The surface this nanobody covers on its target, a GNAT-family acetyltransferase from Actinomadura madurae, is an exposed strand edge and the helix beside it. Hydrophobic side chains lie between the two, with charged residues around the rim.

Target sequence: MSPASPHFCFVADADGGPVGFVTGMVGPIGLFENRAGRIEDLFVLPAHRRRGLATELVDAAVAELGRRGVVVYNVEVPHDWRAGLAFWRRRRHWKQDAVVFSRYD

Starting nanobody: QVQLQESGGGLVQPGGSLRLSCAASGTIIGDNPMGWYRQAPGKERELVASIYNPNVKIYAESVEGRFTISRDNVKNTLYLQMNSLKPEDTAMYYCRDLEYDSWGQGTQVTVSS

The predicted pose of the binder on its target:
Amino acid sequence: MSPASPHFCFVADADGGPVGFVTGMVGPIGLFENRAGRIEDLFVLPAHRRRGLATELVDAAVAELGRRGVVVYNVEVPHDWRAGLAFWRRRRHWKQDAVVFSRYD
Amino acid sequence: QVQLQESGGGLVQPGGSLRLSCAASGTIIGDNPMGWYRQAPGKERELVASIYNPNVKIYAESVEGRFTISRDNVKNTLYLQMNSLKPEDTAMYYCRDLEYDSWGQGTQVTVSS
């Protein structure tokens, strides 16, 4: 029996095919040394936005993270992505809590 | 009080198909969010597929394209059509009504040569 992957992906299907997805993982993440879960990608095709799909994908990811026993749930939102920031800021139970600085070589 | 009863599990060879059924009683499942979960030995229960309204279905990536969730409101029954089955699909499969957080008893699916 293989160990469970720390990653997951859920796909939303509509109109006969995939129209969105969410990915995430569990692991030790930065300042959150307790078991932490992270939603990494969330995407819905433009033609299918405003139908609540992003909310449903997030709900699936949160349920999966909960099933895996995480005690903290994270998402990183690019600071210049206004629609993403608006989406996450209106969600109950989520608070803007930290800033990430990146270095690329 | 919602009662859910799964059926349709069994032993099947890799590449085969099964259709799971989840009969609901005590309420009409209607447009309630519903889902199929599975638990393999030694693992936690995981979401396989869910249906949130008539046109929106969410699948775990590992089953997308192979499994189809659906429901029949006349029969008050949720279905999971499972095609192209693989050994890693072996698990106990559970039906859940997410509105009431109710679970069925489970049906075993075993995929082996």

Numbering runs sequentially along each chain, not by an antibody scheme. All structures here are predicted, and every verdict on binding is computed from them rather than measured.

At the start, binder K57, Y59 and E61 form backbone hydrogen bonds with target D13, V11 and C9. Binder I58 sits between strand and helix, while framework residues meet target F10 and R67. Each variant is made from, and compared with, the best design so far, called the template.

What does N55M do in CDR2? It is predicted to be deleterious. The asparagine only grazes target D13, A14 and R51, yet with methionine the nanobody cannot be placed reliably. Such light contacts do not explain the loss.

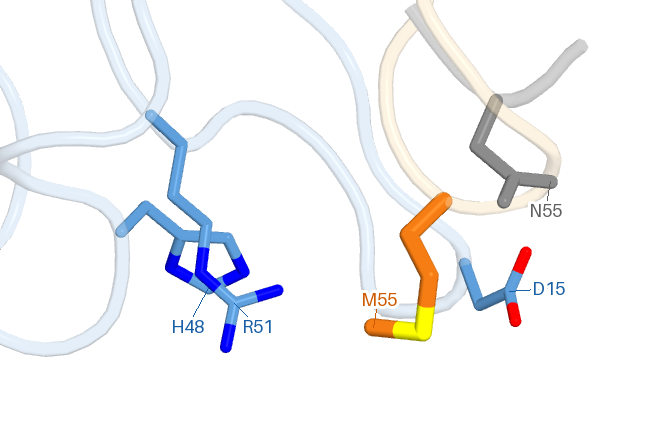
N55M beside target D15, H48 and R51, with the old side chain gray, the new one orange and target residues blue. Dashes in these pictures mark polar contacts in a single prediction; the text counts only contacts that most of the models share.

How does E99Y fare in CDR3? It scores below the template. The glutamate has no steady contact with the target, and the variant has no dependable pose, so the cause is unclear.

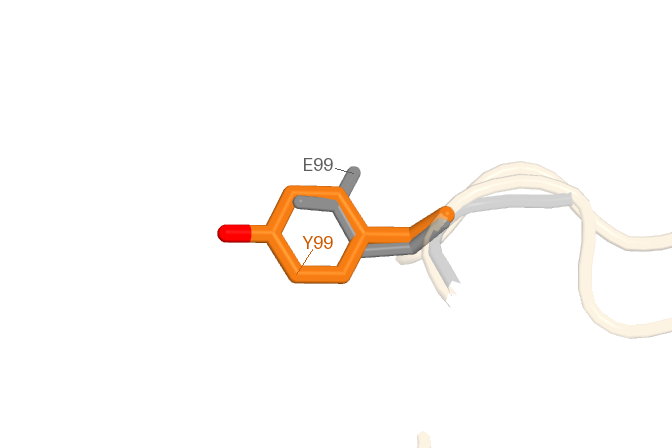
E99Y laid onto the template's pose, with no target residue near enough to draw.

What follows from V56N in CDR2? The mutation is computed to be unfavorable. Valine rests against target L53, whereas the asparagine variant finds no convincing placement. A short polar amide may be a poor partner for that leucine.

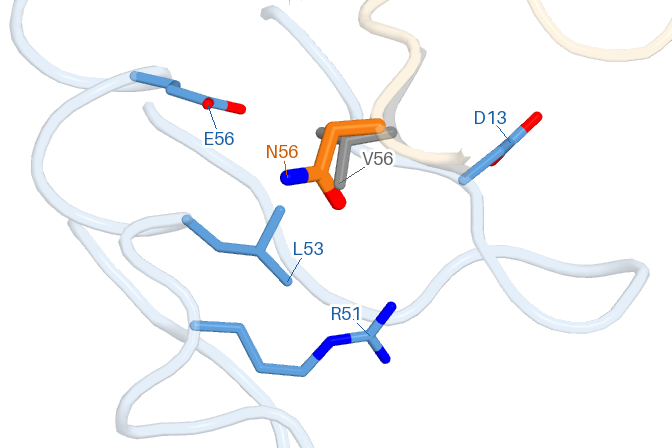
V56N laid onto the template's pose, near target D13, R51, L53 and E56.

How does the interface respond to I58W in CDR2? The variant scores below the template. Isoleucine nestles among target F10, A12, E56 and L57, and with tryptophan the modelled complex becomes uncertain. The double ring is probably too bulky for this mostly hydrophobic recess.

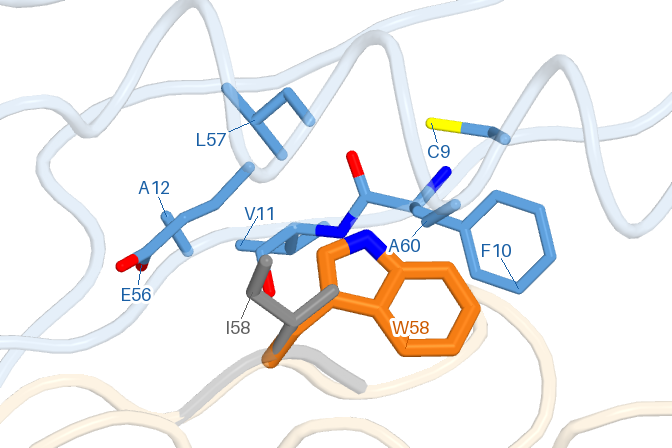
I58W laid onto the template's pose, among target F10, A12, E56, L57 and A60.

What is the effect of V56F? It is predicted to be deleterious. Valine's contact with target L53 gives way to an unreliable pose, suggesting that extra hydrophobic bulk alone is not enough here.

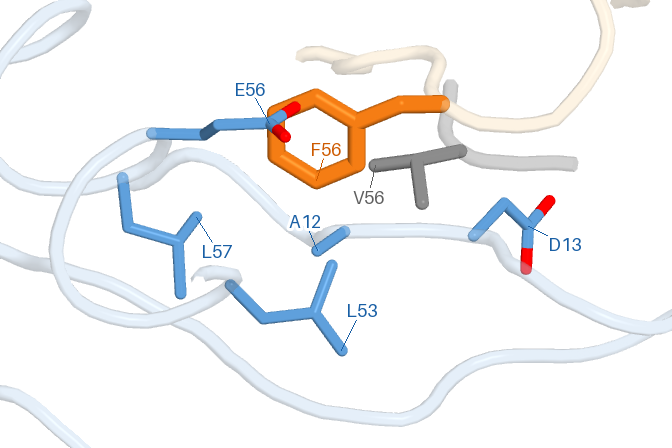
V56F with target A12, D13, L53, E56 and L57.

What is the effect of V56Y? It is predicted to be beneficial, and the variant becomes the template. Where valine meets only target L53, tyrosine also lies against target A14, V19, H48 and R51, and hydrogen-bonds to that histidine. Since phenylalanine lacks only the hydroxyl, this bond plausibly holds the ring against the target's loops.

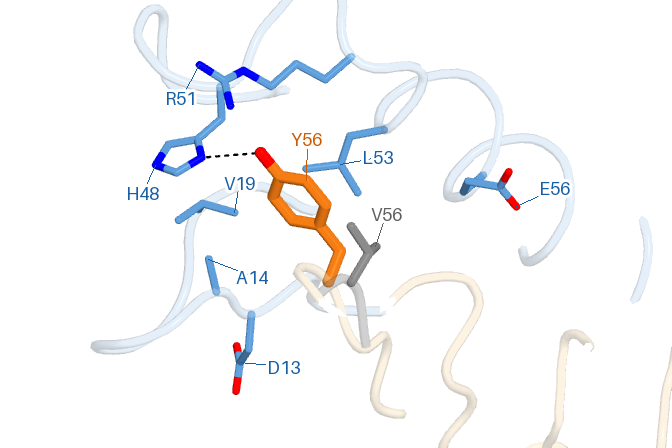
V56Y with target A14, V19, H48, R51 and L53.

Where does I58T leave the design? It scores far below the template, with no trustworthy pose. Threonine is branched like isoleucine but smaller and polar, so it likely underfills the space by target F10, A12 and L57 while burying a hydroxyl.

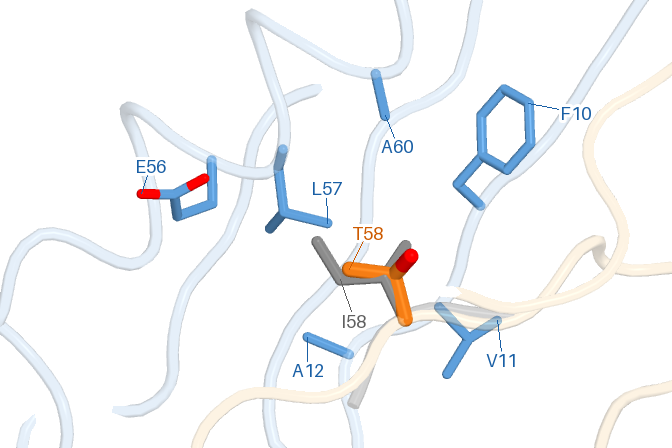
I58T laid onto the template's pose, near target F10, A12, E56 and L57.

What happens with Y56T? This mutation is computed to be unfavorable. Threonine still touches target L53, but appears too short for tyrosine's other contacts, including the hydrogen bond to target H48.

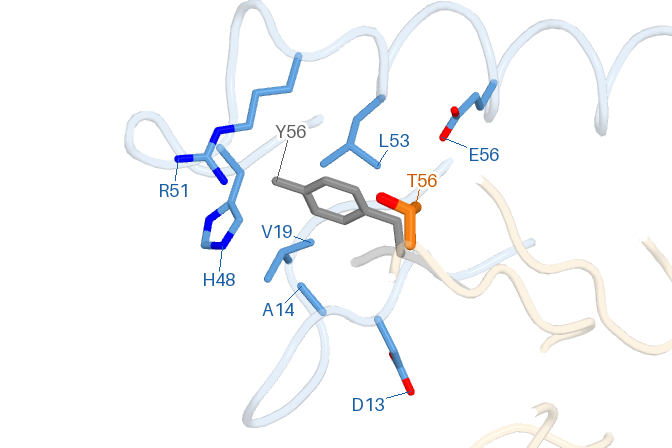
Y56T beside target A14, V19, H48, R51 and L53.

How does I58P compare? It is predicted to be strongly deleterious, and no reliable complex emerges. Proline probably cannot replace isoleucine against target F10, A12, E56 and L57. Its ring may also distort the backbone between binder K57 and Y59, which both pair with the target strand.

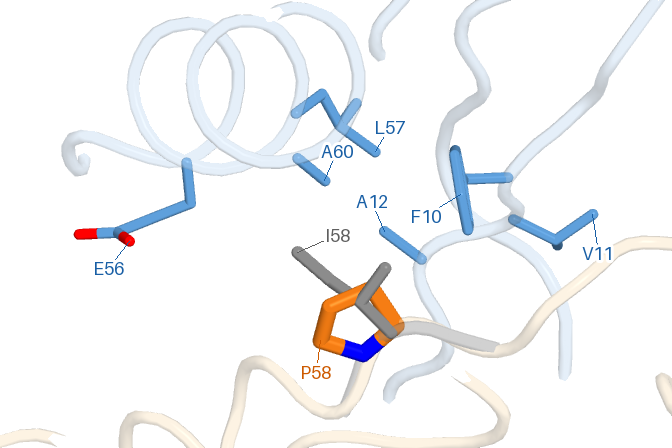
I58P laid onto the template's pose, with target F10, V11, A12 and L57.

What does Y59F do in CDR2? It is predicted to be neutral, and the template keeps tyrosine. Either residue lies against target D13 and bonds through its backbone to target V11, so this hydroxyl seems dispensable.

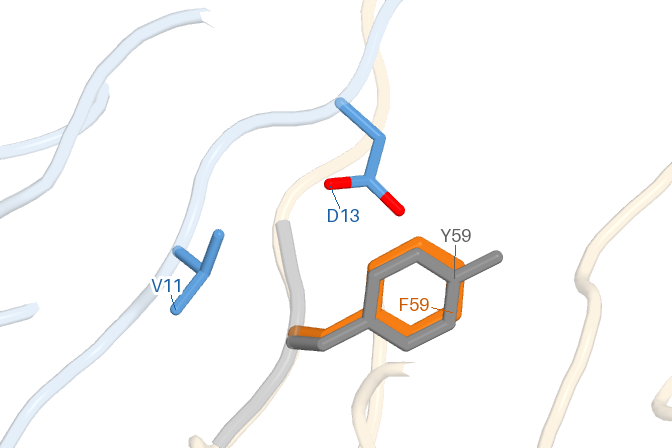
Y59F next to target V11 and D13.

How does Y56Q fare? The variant scores far below the template and has no well-defined placement. Glutamine can form hydrogen bonds, but its flexible chain presumably cannot reproduce the ring's fit among target A14, V19, H48, R51 and L53.

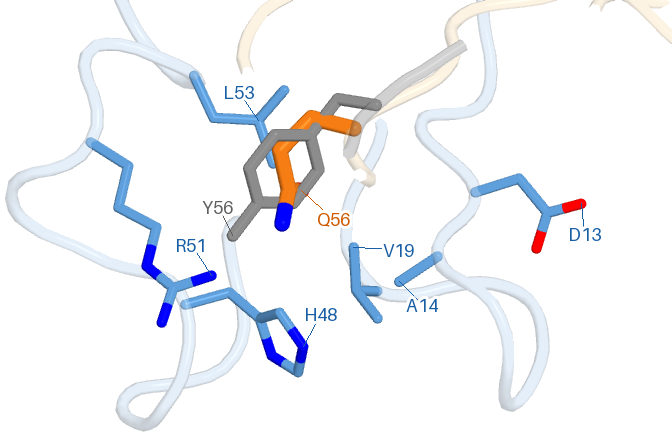
Y56Q near target A14, V19, H48, R51 and L53.

What comes of P33K in CDR1? It is computed to be favorable and joins V56Y in the template. Proline makes no lasting target contact, while lysine lies against target E56 and forms a salt bridge with it, the likely source of the gain. Elsewhere, binder Y52 now touches target L53, and binder E46 comes near the like-charged target E64.

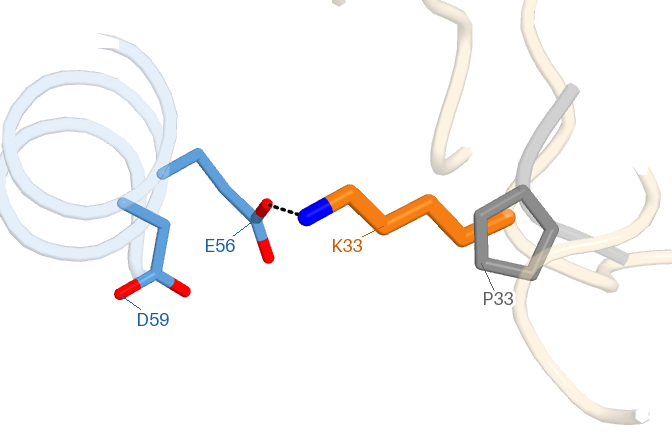
P33K with target E56 and D59.

What happens with Y56W? It scores below the template. Tryptophan settles against target R51, G52 and L53, giving up target A14, V19 and H48, which suggests the larger ring cannot sit as tyrosine does. Packing is also lost between binder K33 and target E56, and between binder Y52 and target L53.

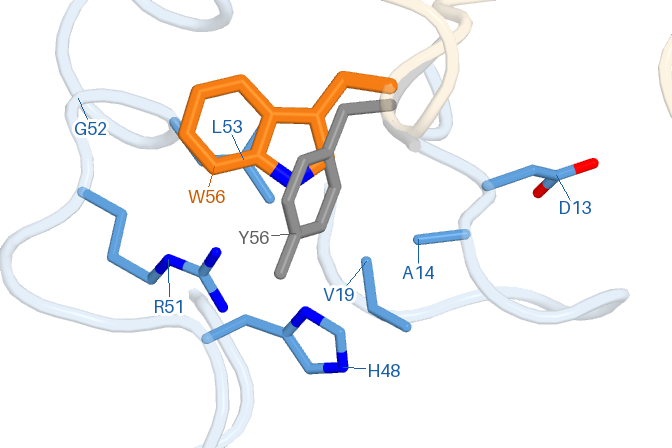
Y56W among target A14, V19, H48, R51, G52 and L53.

What does Y59F do now that binder K33 is present? Again it is predicted to be neutral and is not carried forward. The contacts with target V11 and D13 persist. Binder E46 is no longer close to target E64, with no evident net benefit.

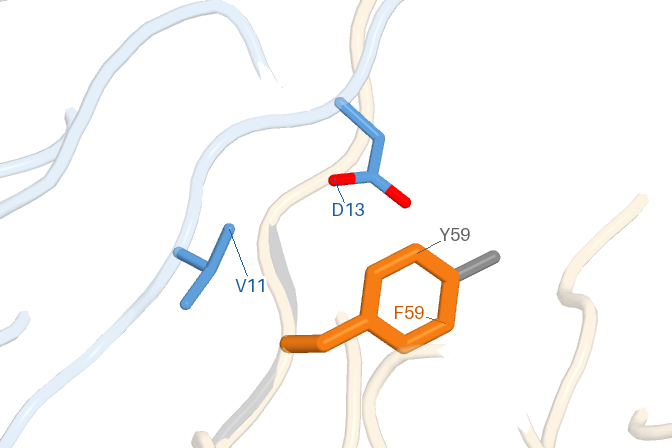
Y59F alongside target V11 and D13.

Where does Y56S leave the design? The mutation is predicted to be deleterious. Serine merely brushes target D13, L53 and E56, its hydroxyl apparently too near the backbone to reach target H48. Binder K33 loses its packing against target E56, and target R67 trades a salt bridge with binder E46 for a hydrogen bond to the backbone of binder R45.

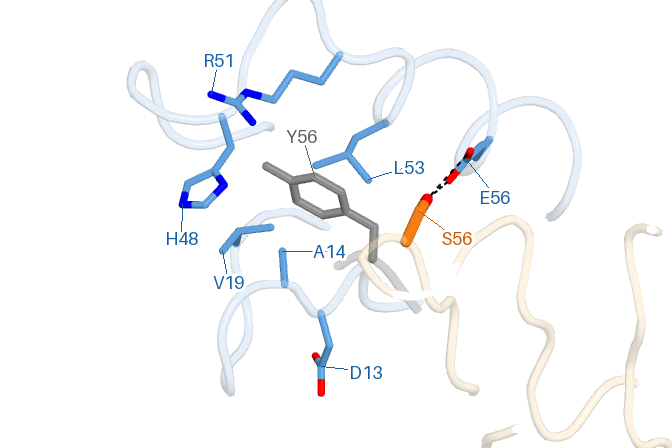
Y56S with target D13, H48, R51, L53 and E56.

How does Y56H compare? It is computed to be strongly unfavorable. Histidine contacts target R51 and L53 and hydrogen-bonds to the arginine's backbone, but this seems a poor exchange for target A14, V19 and H48. Binder K33 and Y52 also lose their packing against target E56 and L53, respectively.

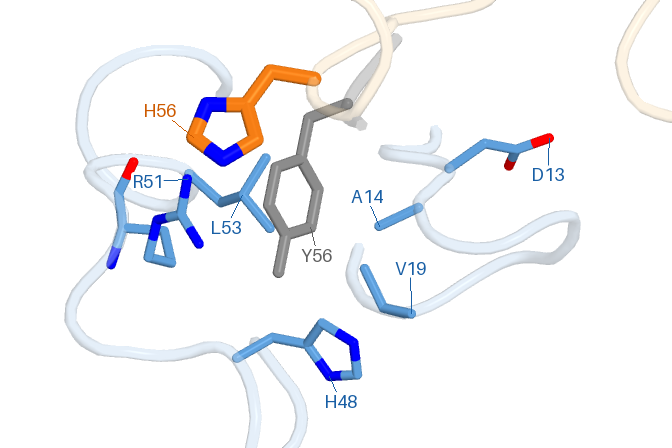
Y56H beside target A14, V19, H48, R51 and L53.

What follows from Y56F? The variant scores far below the template. Only the hydroxyl is removed, yet of tyrosine's partners just target L53 remains, supporting the idea that the bond to target H48 positions the ring. Binder K33 no longer packs against target E56, and the framework contacts around target R67 rearrange.

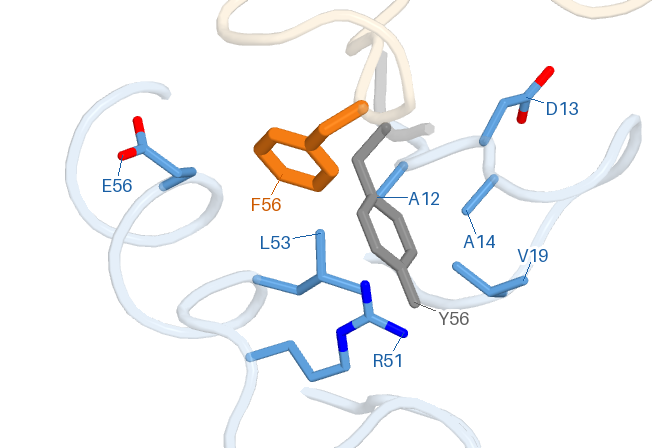
Y56F near target A14, V19, R51, L53 and E56.

How does the interface respond to Y56L? The mutation is predicted to be strongly deleterious. Leucine leans on target L53 and E56 in the helix and leaves the loops unengaged, while binder K33 and E44 lose packing against target E56 and R67. The contacts do not clearly explain why leucine costs more than serine.

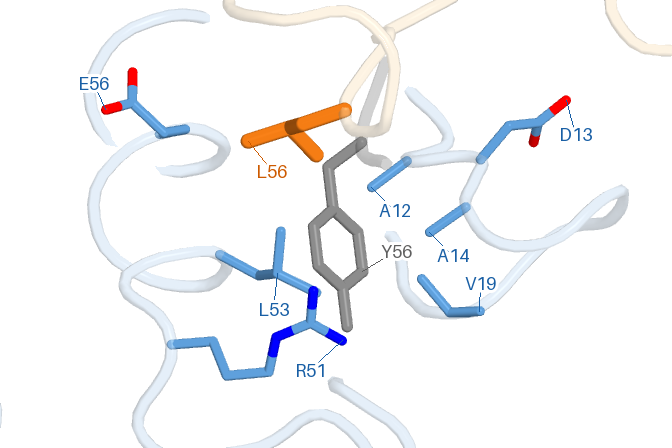
Y56L with target A14, V19, R51, L53 and E56.

What comes of Y52L in CDR2? It scores above the template and is kept. Tyrosine touches target L53 and E56, whereas leucine touches only the glutamate. The smaller side chain may fit more easily where binder K33 also meets target E56, though the contacts alone do not account for the gain.

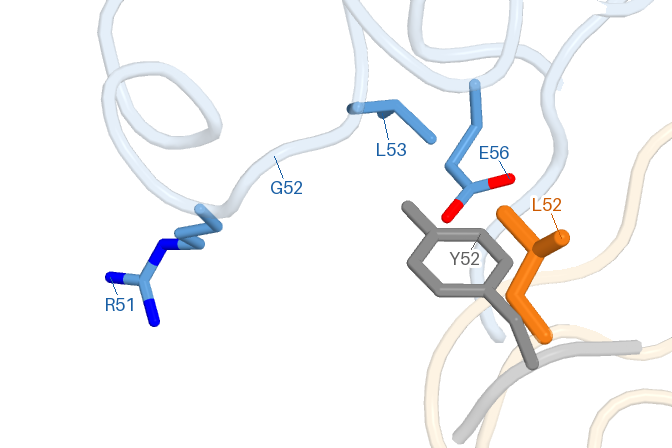
Y52L beside target R51, G52, L53 and E56.

The best design overall is P33K/Y52L/V56Y, which scores far above the starting nanobody and has a confidently predicted interface.

Final nanobody: QVQLQESGGGLVQPGGSLRLSCAASGTIIGDNKMGWYRQAPGKERELVASILNPNYKIYAESVEGRFTISRDNVKNTLYLQMNSLKPEDTAMYYCRDLEYDSWGQGTQVTVSS

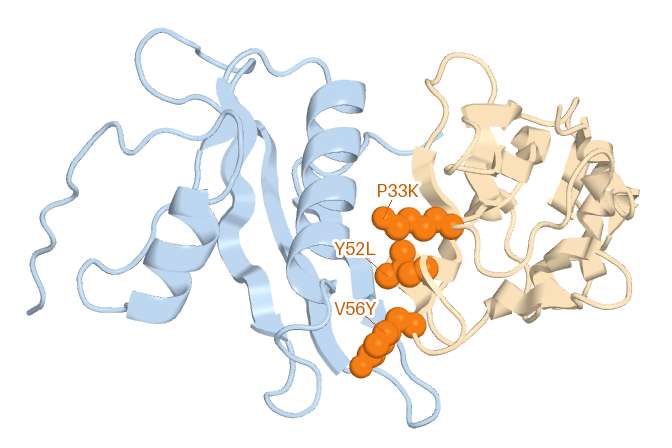
The whole final complex, with the target pale blue, the binder pale orange and the side chains of P33K/Y52L/V56Y as orange spheres.

Against this target, the predictions favor a binder whose backbone pairs with the exposed strand through positions 57, 59 and 61, with a medium-sized hydrophobic side chain at 58 tucked against target F10, A12 and L57. Isoleucine is preferred there to bulky tryptophan, polar threonine or rigid proline. Binder position 59 accepts tyrosine or phenylalanine. In the framework, binder L47 and A60 cover target F10, and binder E44 and E46 meet target R67, though no variant tests these positions.

At binder position 56, the predictions favor tyrosine, whose ring fits among target A14, V19, R51 and L53 while its hydroxyl reaches target H48. The other aromatic, aliphatic and polar residues tried there are all computed to be less favorable, as are methionine at binder 55 and tyrosine at binder 99 relative to the starting residues. Around target E56, the predicted preference is for lysine at binder 33, supplying a complementary charge, and leucine rather than tyrosine at binder 52.